Q: The target is a GatB/YqeY domain-containing protein from Lactobacillales: MKAKDKESLAVLRMLKAALQNDQISKGNELSEDEELTVLSREMKQRRESLAEFKDAGREDLVEQTEAAMNLVGNYLPQQLSVNELKAIIQEAITKVDAKSMKDFGKVMGVVVPLTKGKADGNEVNRLVKELLNA

The starting nanobody, numbered sequentially along its chain, is: QVQLQESGGGLVQPGGSLRLSCAASGTTISSSPMGWYRQAPGKERELVASILFKVLIRYAESVEGRFTISRDNVKNTLYLQMNSLKPEDTAMYYCRDILEDSWGQGTQVTVSS

In silico complex, binder last:
């Protein structure tokens, strides 16, 4: 087995464990949306760790992290950056003429269909609140 | 010990449909990365479709839009629905538990007029 295949299998085992942990916490089988949320979270954590591993000179962990990102990235929708997400949210705020948190539901009604599977729902929620209070 | 048994192959005309089944024991299909592979005569075995969990599904370019991978957690069975079959889909089809590297015996699919 090639080194990248070995790393891909390790990533699959880690993802399986992460899903099992969340399922145990819920007490029931995860929905498709809940599964996508867990997998997107794991992908985000891997992207954030990559720079740290490069700084530490840990090329073995860089290779593992890149293998994980390639494997999962081939299956997940392209994730939105913070800047892309803010732009979507700002456009939604303008579209519904939102003025305050009273309009949160209107803004979310526009934002959620555009970001489903492409962003962490908690992050979307936080950014909408942030931009409405600016 | 993981055991996988494929069924549902056969002879079909171009444009026809087949549904392959893979009954599993010793593993839980719903929580295991699974795949369908095929091997045509004189060719290397290739990935046809994979389902890693519920939402991580990928197809080979040659079958995308025509084949659908799915599973039934109650029956612990993996499926491959094959529509709009073409002669180049002729191959032995194998089910695989990816993490255990376990394979079924295969089921032959032949697409010919």

A: All structures and binding outcomes here come from computation, not measurement.

Q: Are Ser32→Ala, Phe53→Asp and Lys54→His in the binder predicted to reduce binding?

A: Yes, sharply, and no reliable pose emerges. Originally, Phe53 in CDR2 rests against the target's Leu15, Lys16, Leu19 and Leu39, while Lys54 forms a salt bridge with target Glu29. Putting a charged aspartate among leucines is probably costly, though no substitution is tested separately. The starting design remains the incumbent.

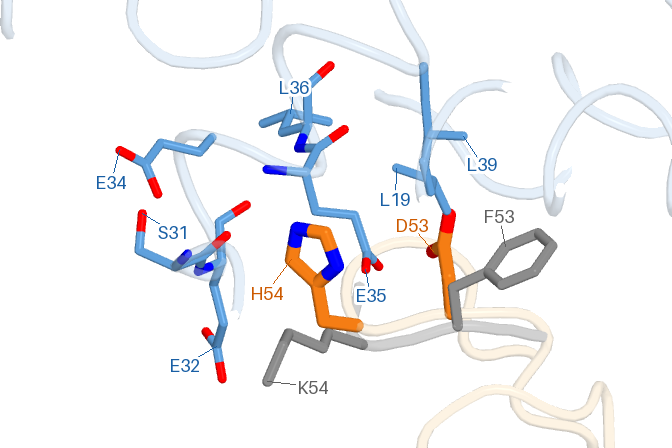
Lys54→His and Phe53→Asp, overlaid on the earlier pose near target Leu19, Glu35 and Leu39, with old side chains gray, new ones orange and target residues blue. Here and below, any dashes link polar atoms that lie close in one sampled model; the text goes by what most predictions agree on, which may be fewer bonds.

Q: With Lys54→Leu, Leu56→Ile and Ile57→Pro, is predicted binding stronger or weaker?

A: Weaker, with the pose again uncertain, so none is kept. Leucine cannot replace the salt bridge to target Glu29, and proline may distort CDR2 beside the binder's contact with target Tyr75.

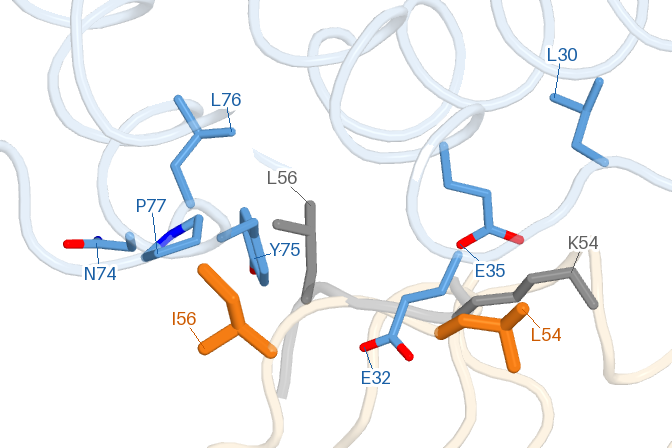
Lys54→Leu and Leu56→Ile, with target Glu32, Glu35 and Tyr75.

Q: What do Pro33→Ala, Leu52→Arg and Phe53→Tyr do to predicted affinity?

A: They leave it about the same, and the incumbent stays. Arg52 gains a salt bridge to target Glu7, and Tyr53 hydrogen-bonds to the backbone of target Leu12. But binder Ser50 and Arg58 lose their hydrogen bonds to target Tyr75 and Asn74, so gains and losses may cancel.

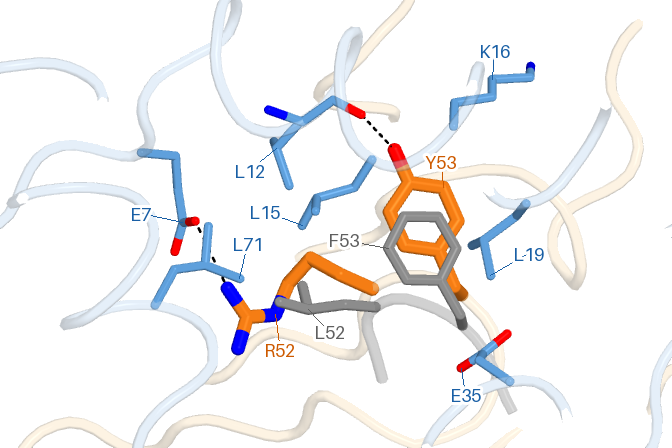
Phe53→Tyr and Leu52→Arg, with target Glu7, Leu12 and Leu19.

Q: In the model, do Leu56→Ile, Arg58→Asp and Leu99→Arg tighten or loosen the complex?

A: They tighten it, making this the incumbent. The pose shifts, and Ile56 reaches the target's Leu15 and Leu19 as well as Leu39 and Tyr75. Asp58 hydrogen-bonds to target Tyr75, replacing arginine's bond to the Asn74 backbone. In CDR3, Arg99 gives up leucine's contacts with target Leu9, Leu12 and Arg13, so the gain plausibly comes from CDR2.

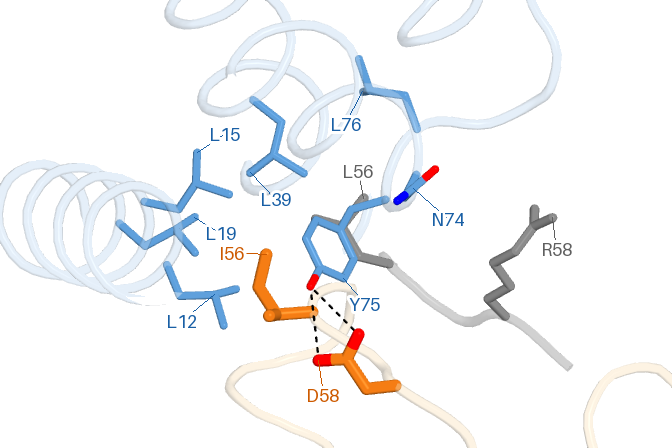
Leu56→Ile and Arg58→Asp, with target Leu15, Leu19, Leu39 and Tyr75.

Q: Do Phe53→Tyr, Lys54→Tyr and Arg99→Leu reduce predicted binding?

A: No, they increase it, and all carry forward. Leu99 again meets target Leu12 and Arg13, where arginine had no lasting contact. Tyr53 lies against target Leu19, Gln23 and Glu35, and Tyr54 replaces the salt bridge to target Glu29 with a hydrogen bond. Restored hydrophobic contact may help, but the credit cannot be divided.

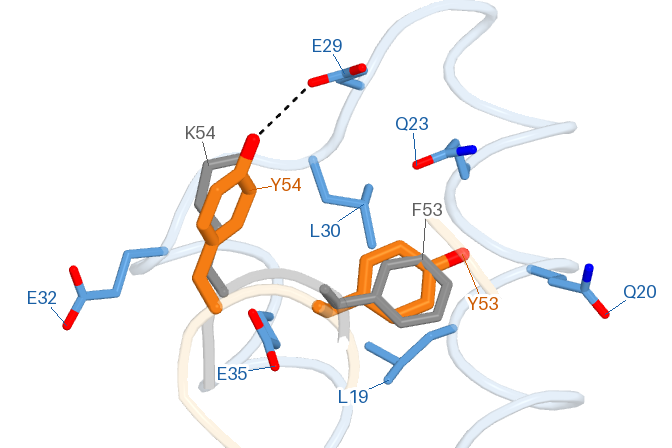
Phe53→Tyr and Lys54→Tyr, with target Leu19, Gln23, Glu29 and Glu35.

Q: Is binding predicted to be stronger or weaker after Pro33→Asn, Val55→Gly and Leu99→Val?

A: Much weaker, with no dependable pose, so the incumbent stands. Pro33 and Leu99 both cover target Leu12, while Val55 sits against target Glu32, Glu35 and Leu36. Polar or smaller replacements probably strip hydrophobic contact from both sites.

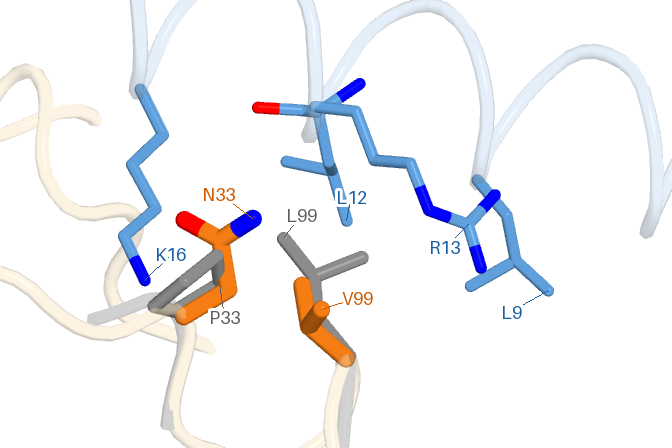
Leu99→Val and Pro33→Asn, overlaid on the earlier pose near target Leu12 and Arg13.

Q: What does Leu99→Tyr alone do to predicted affinity?

A: It reduces it greatly and is dropped. Tyrosine keeps the contact with target Arg13 but trades Leu12 for Lys16, and binder Pro33 also leaves Leu12. The larger ring seems a poor fit for that hydrophobic spot.

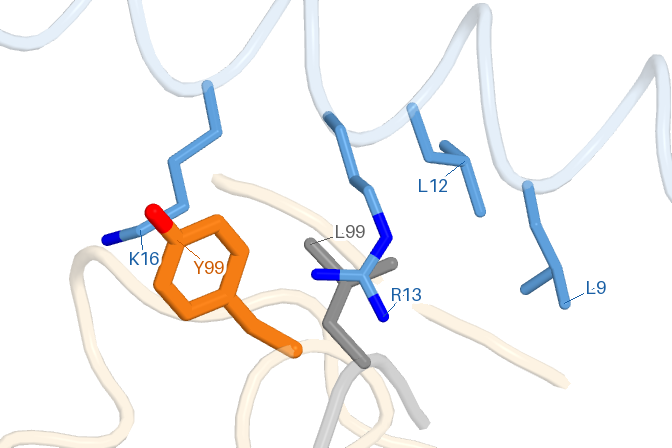
Leu99→Tyr, with target Leu12, Arg13 and Lys16.

Q: Does Tyr53→Phe tighten or loosen the modelled complex?

A: Neither; it is about unchanged, and Tyr53 stays. The ring still touches target Leu19 and Glu35, exchanging Gln23 for Gln20. In this setting, the hydroxyl appears dispensable.

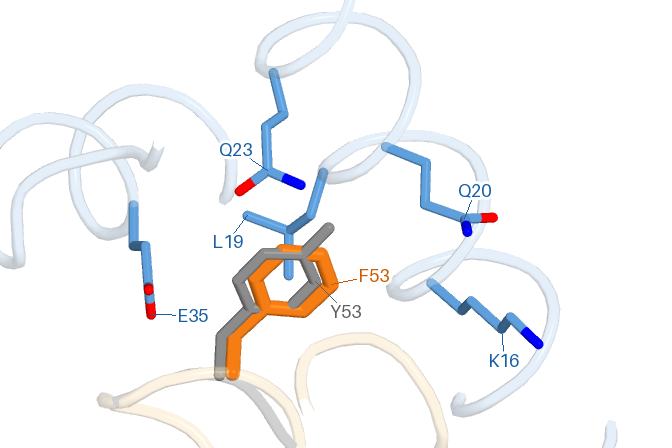
Tyr53→Phe, with target Leu19, Gln20, Gln23 and Glu35.

Q: Are Ser32→Tyr, Tyr53→Arg and Val55→Thr expected to reduce binding?

A: Yes, by a wide margin, so they are discarded. Arg53 and Thr55 make hydrogen bonds to the target's Leu30 backbone and Glu35, respectively. However, position 55 loses target Leu36, and binder Tyr54 loses its bond to target Glu29. The new polar contacts apparently fail to compensate.

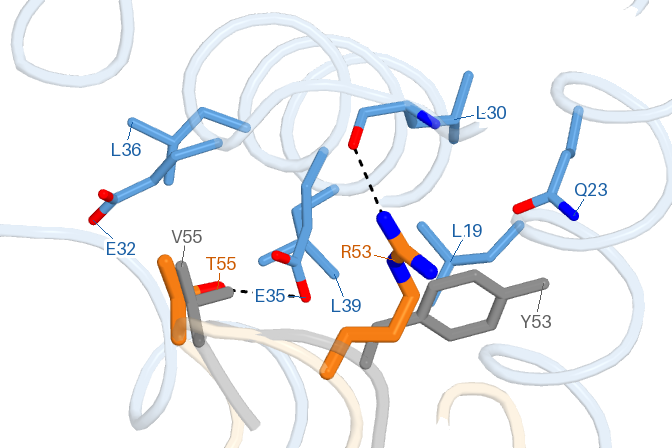
Val55→Thr and Tyr53→Arg, with target Leu19, Leu30, Glu35 and Leu36.

Q: Which word fits predicted binding with Tyr54→His, stronger or weaker?

A: Stronger, and it becomes the incumbent. Tyrosine's side chain hydrogen-bonds to target Glu29. Histidine's bonds to both Glu29 and Glu35 and nestles against Glu32, while its backbone keeps the bond to Glu35. A compact ring with two nitrogens seems well suited to this acidic cluster. The first design also has His54, which suggests that its accompanying substitutions or different background caused the loss there.

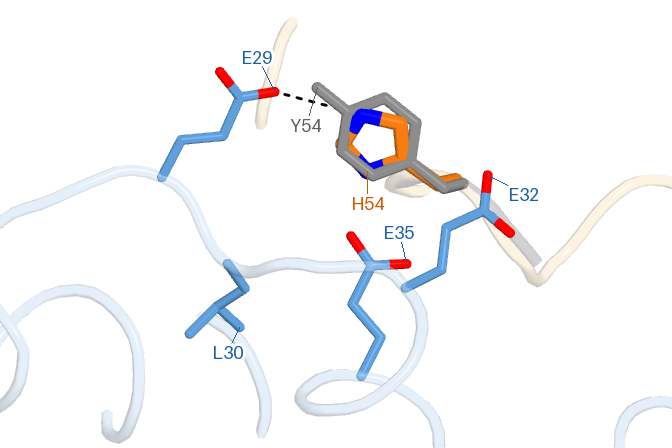
Tyr54→His, with target Glu29, Glu32 and Glu35.

Q: With His54 in place, what does Tyr53→Phe do to predicted affinity?

A: It lowers it steeply, so Tyr53 stays. Phenylalanine leaves target Glu35 and settles among Leu12, Leu15, Lys16, Leu19 and Leu39, while binder Leu52 and Ile56 lose target Leu15. That rearrangement may be the cost, since the same substitution is neutral beside Tyr54, where the ring stays near Glu35.

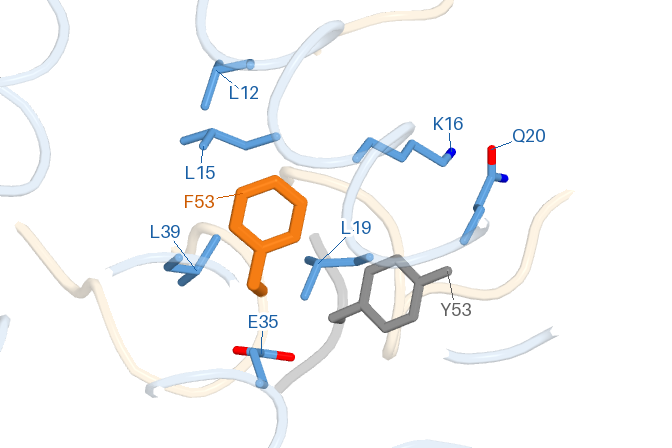
Tyr53→Phe, with target Leu15, Leu19, Glu35 and Leu39.

Q: In the model, does Ile57→Leu tighten or loosen the complex?

A: It loosens it considerably and is not kept. Isoleucine only grazes target Tyr75, whereas leucine engages both Tyr75 and Leu12. Yet binder Val55 loses its contact with target Glu32 and its backbone hydrogen bond to Glu35. The added contact may pull CDR2 out of position.

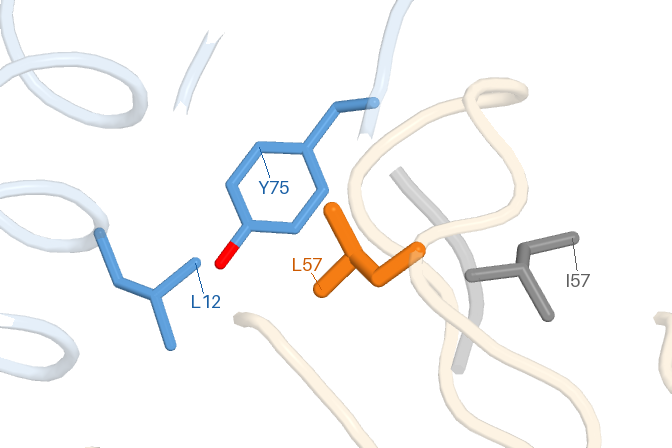
Ile57→Leu, with target Leu12 and Tyr75.

Q: Do Ser31→Val, Ser32→Ala and Tyr53→Phe reduce predicted binding?

A: No, it roughly holds, and the incumbent stays. Val31 in CDR1 makes fuller contact with target Gln20, and Ala32, like serine, just brushes target Lys16. Phe53 now remains by target Leu19 and Glu35, adding Gln20. The contacts do not show why it stays there this time.

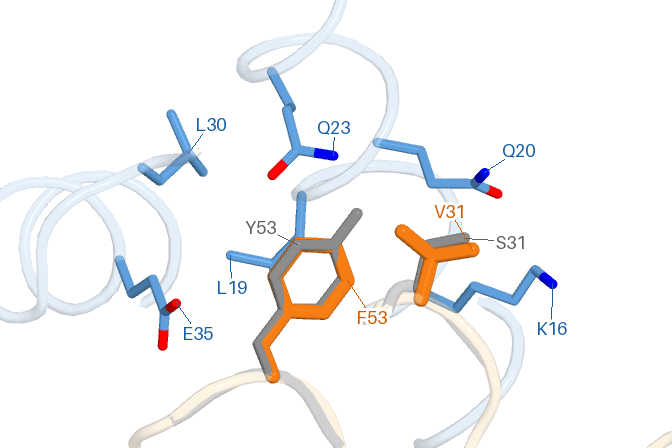
Tyr53→Phe and Ser31→Val, with target Leu19, Gln20 and Glu35.

Q: On the His54 incumbent, does Leu99→Tyr give stronger or weaker predicted binding?

A: Far weaker, so Leu99 remains. Tyrosine again abandons target Leu12 for Lys16 while keeping Arg13. The repeat supports the inference that covering Leu12 matters.

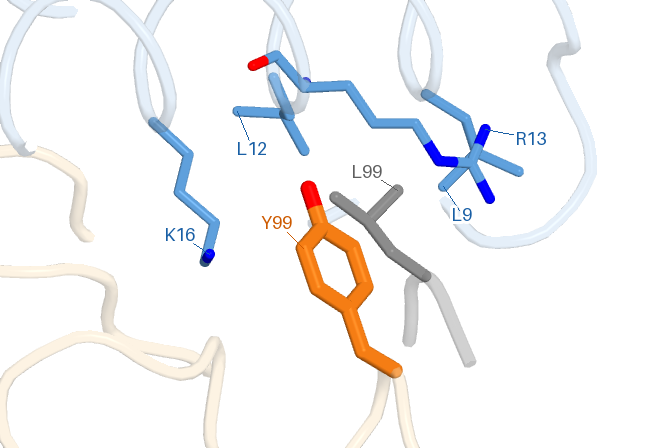
Leu99→Tyr, with target Leu9, Leu12, Arg13 and Lys16.

Q: What happens to predicted affinity with Ser31→Lys, Ser32→Leu and Tyr53→Ile?

A: It drops heavily, and none is retained. Lys31 gains a salt bridge to target Glu29, Leu32 meets target Lys16, and Ile53 keeps tyrosine's partners. Meanwhile, binder Leu52, Val55 and Ile56 lose contact with target Lys16, Glu35 and Leu15, respectively. Bulkier CDR1 residues or the missing ring may unseat CDR2.

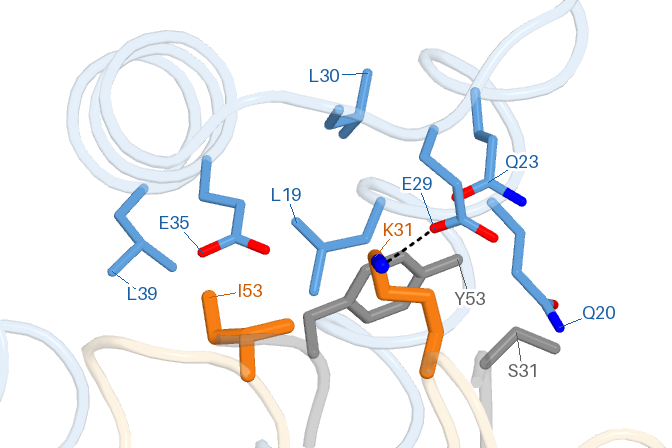
Tyr53→Ile and Ser31→Lys, with target Leu19, Glu29 and Glu35.

Q: Do Ser32→Asp, Tyr53→Leu and Asp58→Lys tighten or loosen the computed complex?

A: They loosen it greatly, leaving the incumbent in place. Asp32 forms a salt bridge with target Lys16, and Leu53 still touches target Leu19 and Glu35. But Lys58 lacks aspartate's hydrogen bond to target Tyr75, and binder Leu52 and Ile56 again lose target Lys16 and Leu15. Those losses probably outweigh the new charge pair.

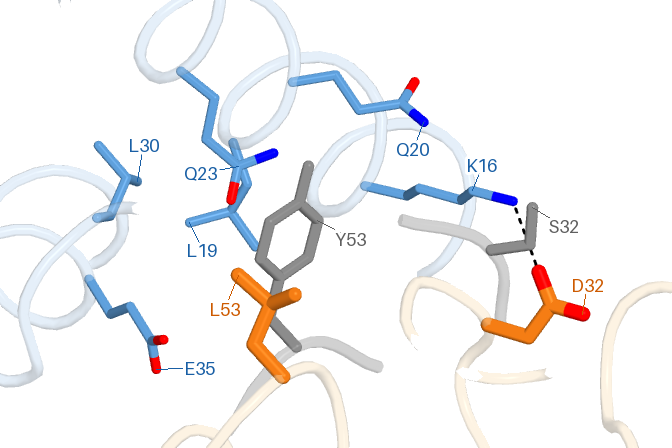
Tyr53→Leu and Ser32→Asp, with target Lys16, Leu19 and Glu35.

Q: Are Tyr53→Phe, Asp58→Arg and Ile98→Met predicted to reduce binding?

A: Yes, they reduce it and are not adopted. Phe53 stays by target Leu19 and Glu35, but Arg58 loses the hydrogen bond to target Tyr75 and scarcely reaches it. Met98 gains closer contact with target Leu9 and Leu12, while binder Leu99 moves from Leu12 to Leu9. Either the lost bond or that displacement could be responsible.

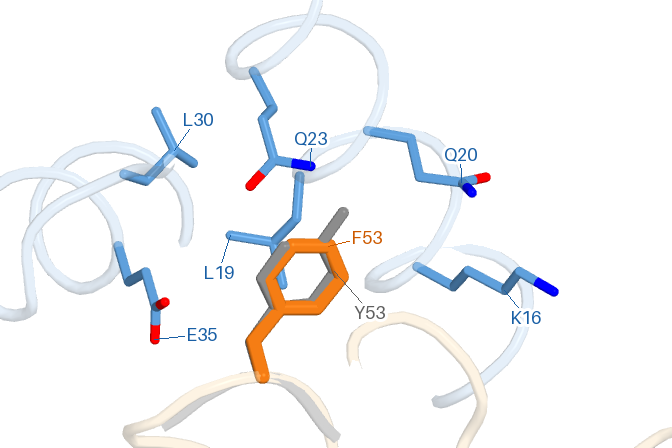
Tyr53→Phe, with target Leu19, Gln20 and Glu35.

Q: Which design is best overall?

A: The incumbent established by Tyr54→His. Relative to the start, it carries Phe53→Tyr, Lys54→His, Leu56→Ile and Arg58→Asp. Its interface is confidently modelled and its predicted binding is far stronger. Its sequence is: QVQLQESGGGLVQPGGSLRLSCAASGTTISSSPMGWYRQAPGKERELVASILYHVIIDYAESVEGRFTISRDNVKNTLYLQMNSLKPEDTAMYYCRDILEDSWGQGTQVTVSS

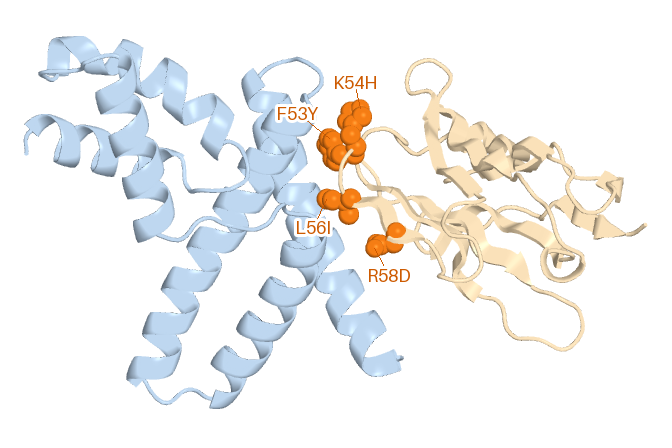
The final complex, with the target pale blue, the binder pale orange and side chains that differ from the start as orange spheres.

Q: What does this target want from a binder?

A: The predictions favor a CDR2 that pairs hydrogen bonding with hydrophobic fit. Histidine at 54 suits the target's Glu29, Glu32 and Glu35, with Val55 beside it touching target Leu36 and bonding through its backbone to Glu35. Position 53 favors an aromatic ring against target Leu19, with tyrosine more dependable than phenylalanine. Aliphatic Leu52 and Ile56 cover target Leu15, and the short Asp58 hydrogen-bonds to target Tyr75. Outside CDR2, Pro33 and Leu99 cover target Leu12.

The clearest substitutions to avoid, each tested alone, are tyrosine at 99 and leucine at 57. Designs with a nonaromatic residue at 53, glycine or threonine at 55, bulk at 32, or a return to a basic residue at 58 also fare worse, though always alongside other changes. Across these predictions, a new salt bridge or hydrophobic contact tends not to pay when it disturbs the existing fit of CDR2.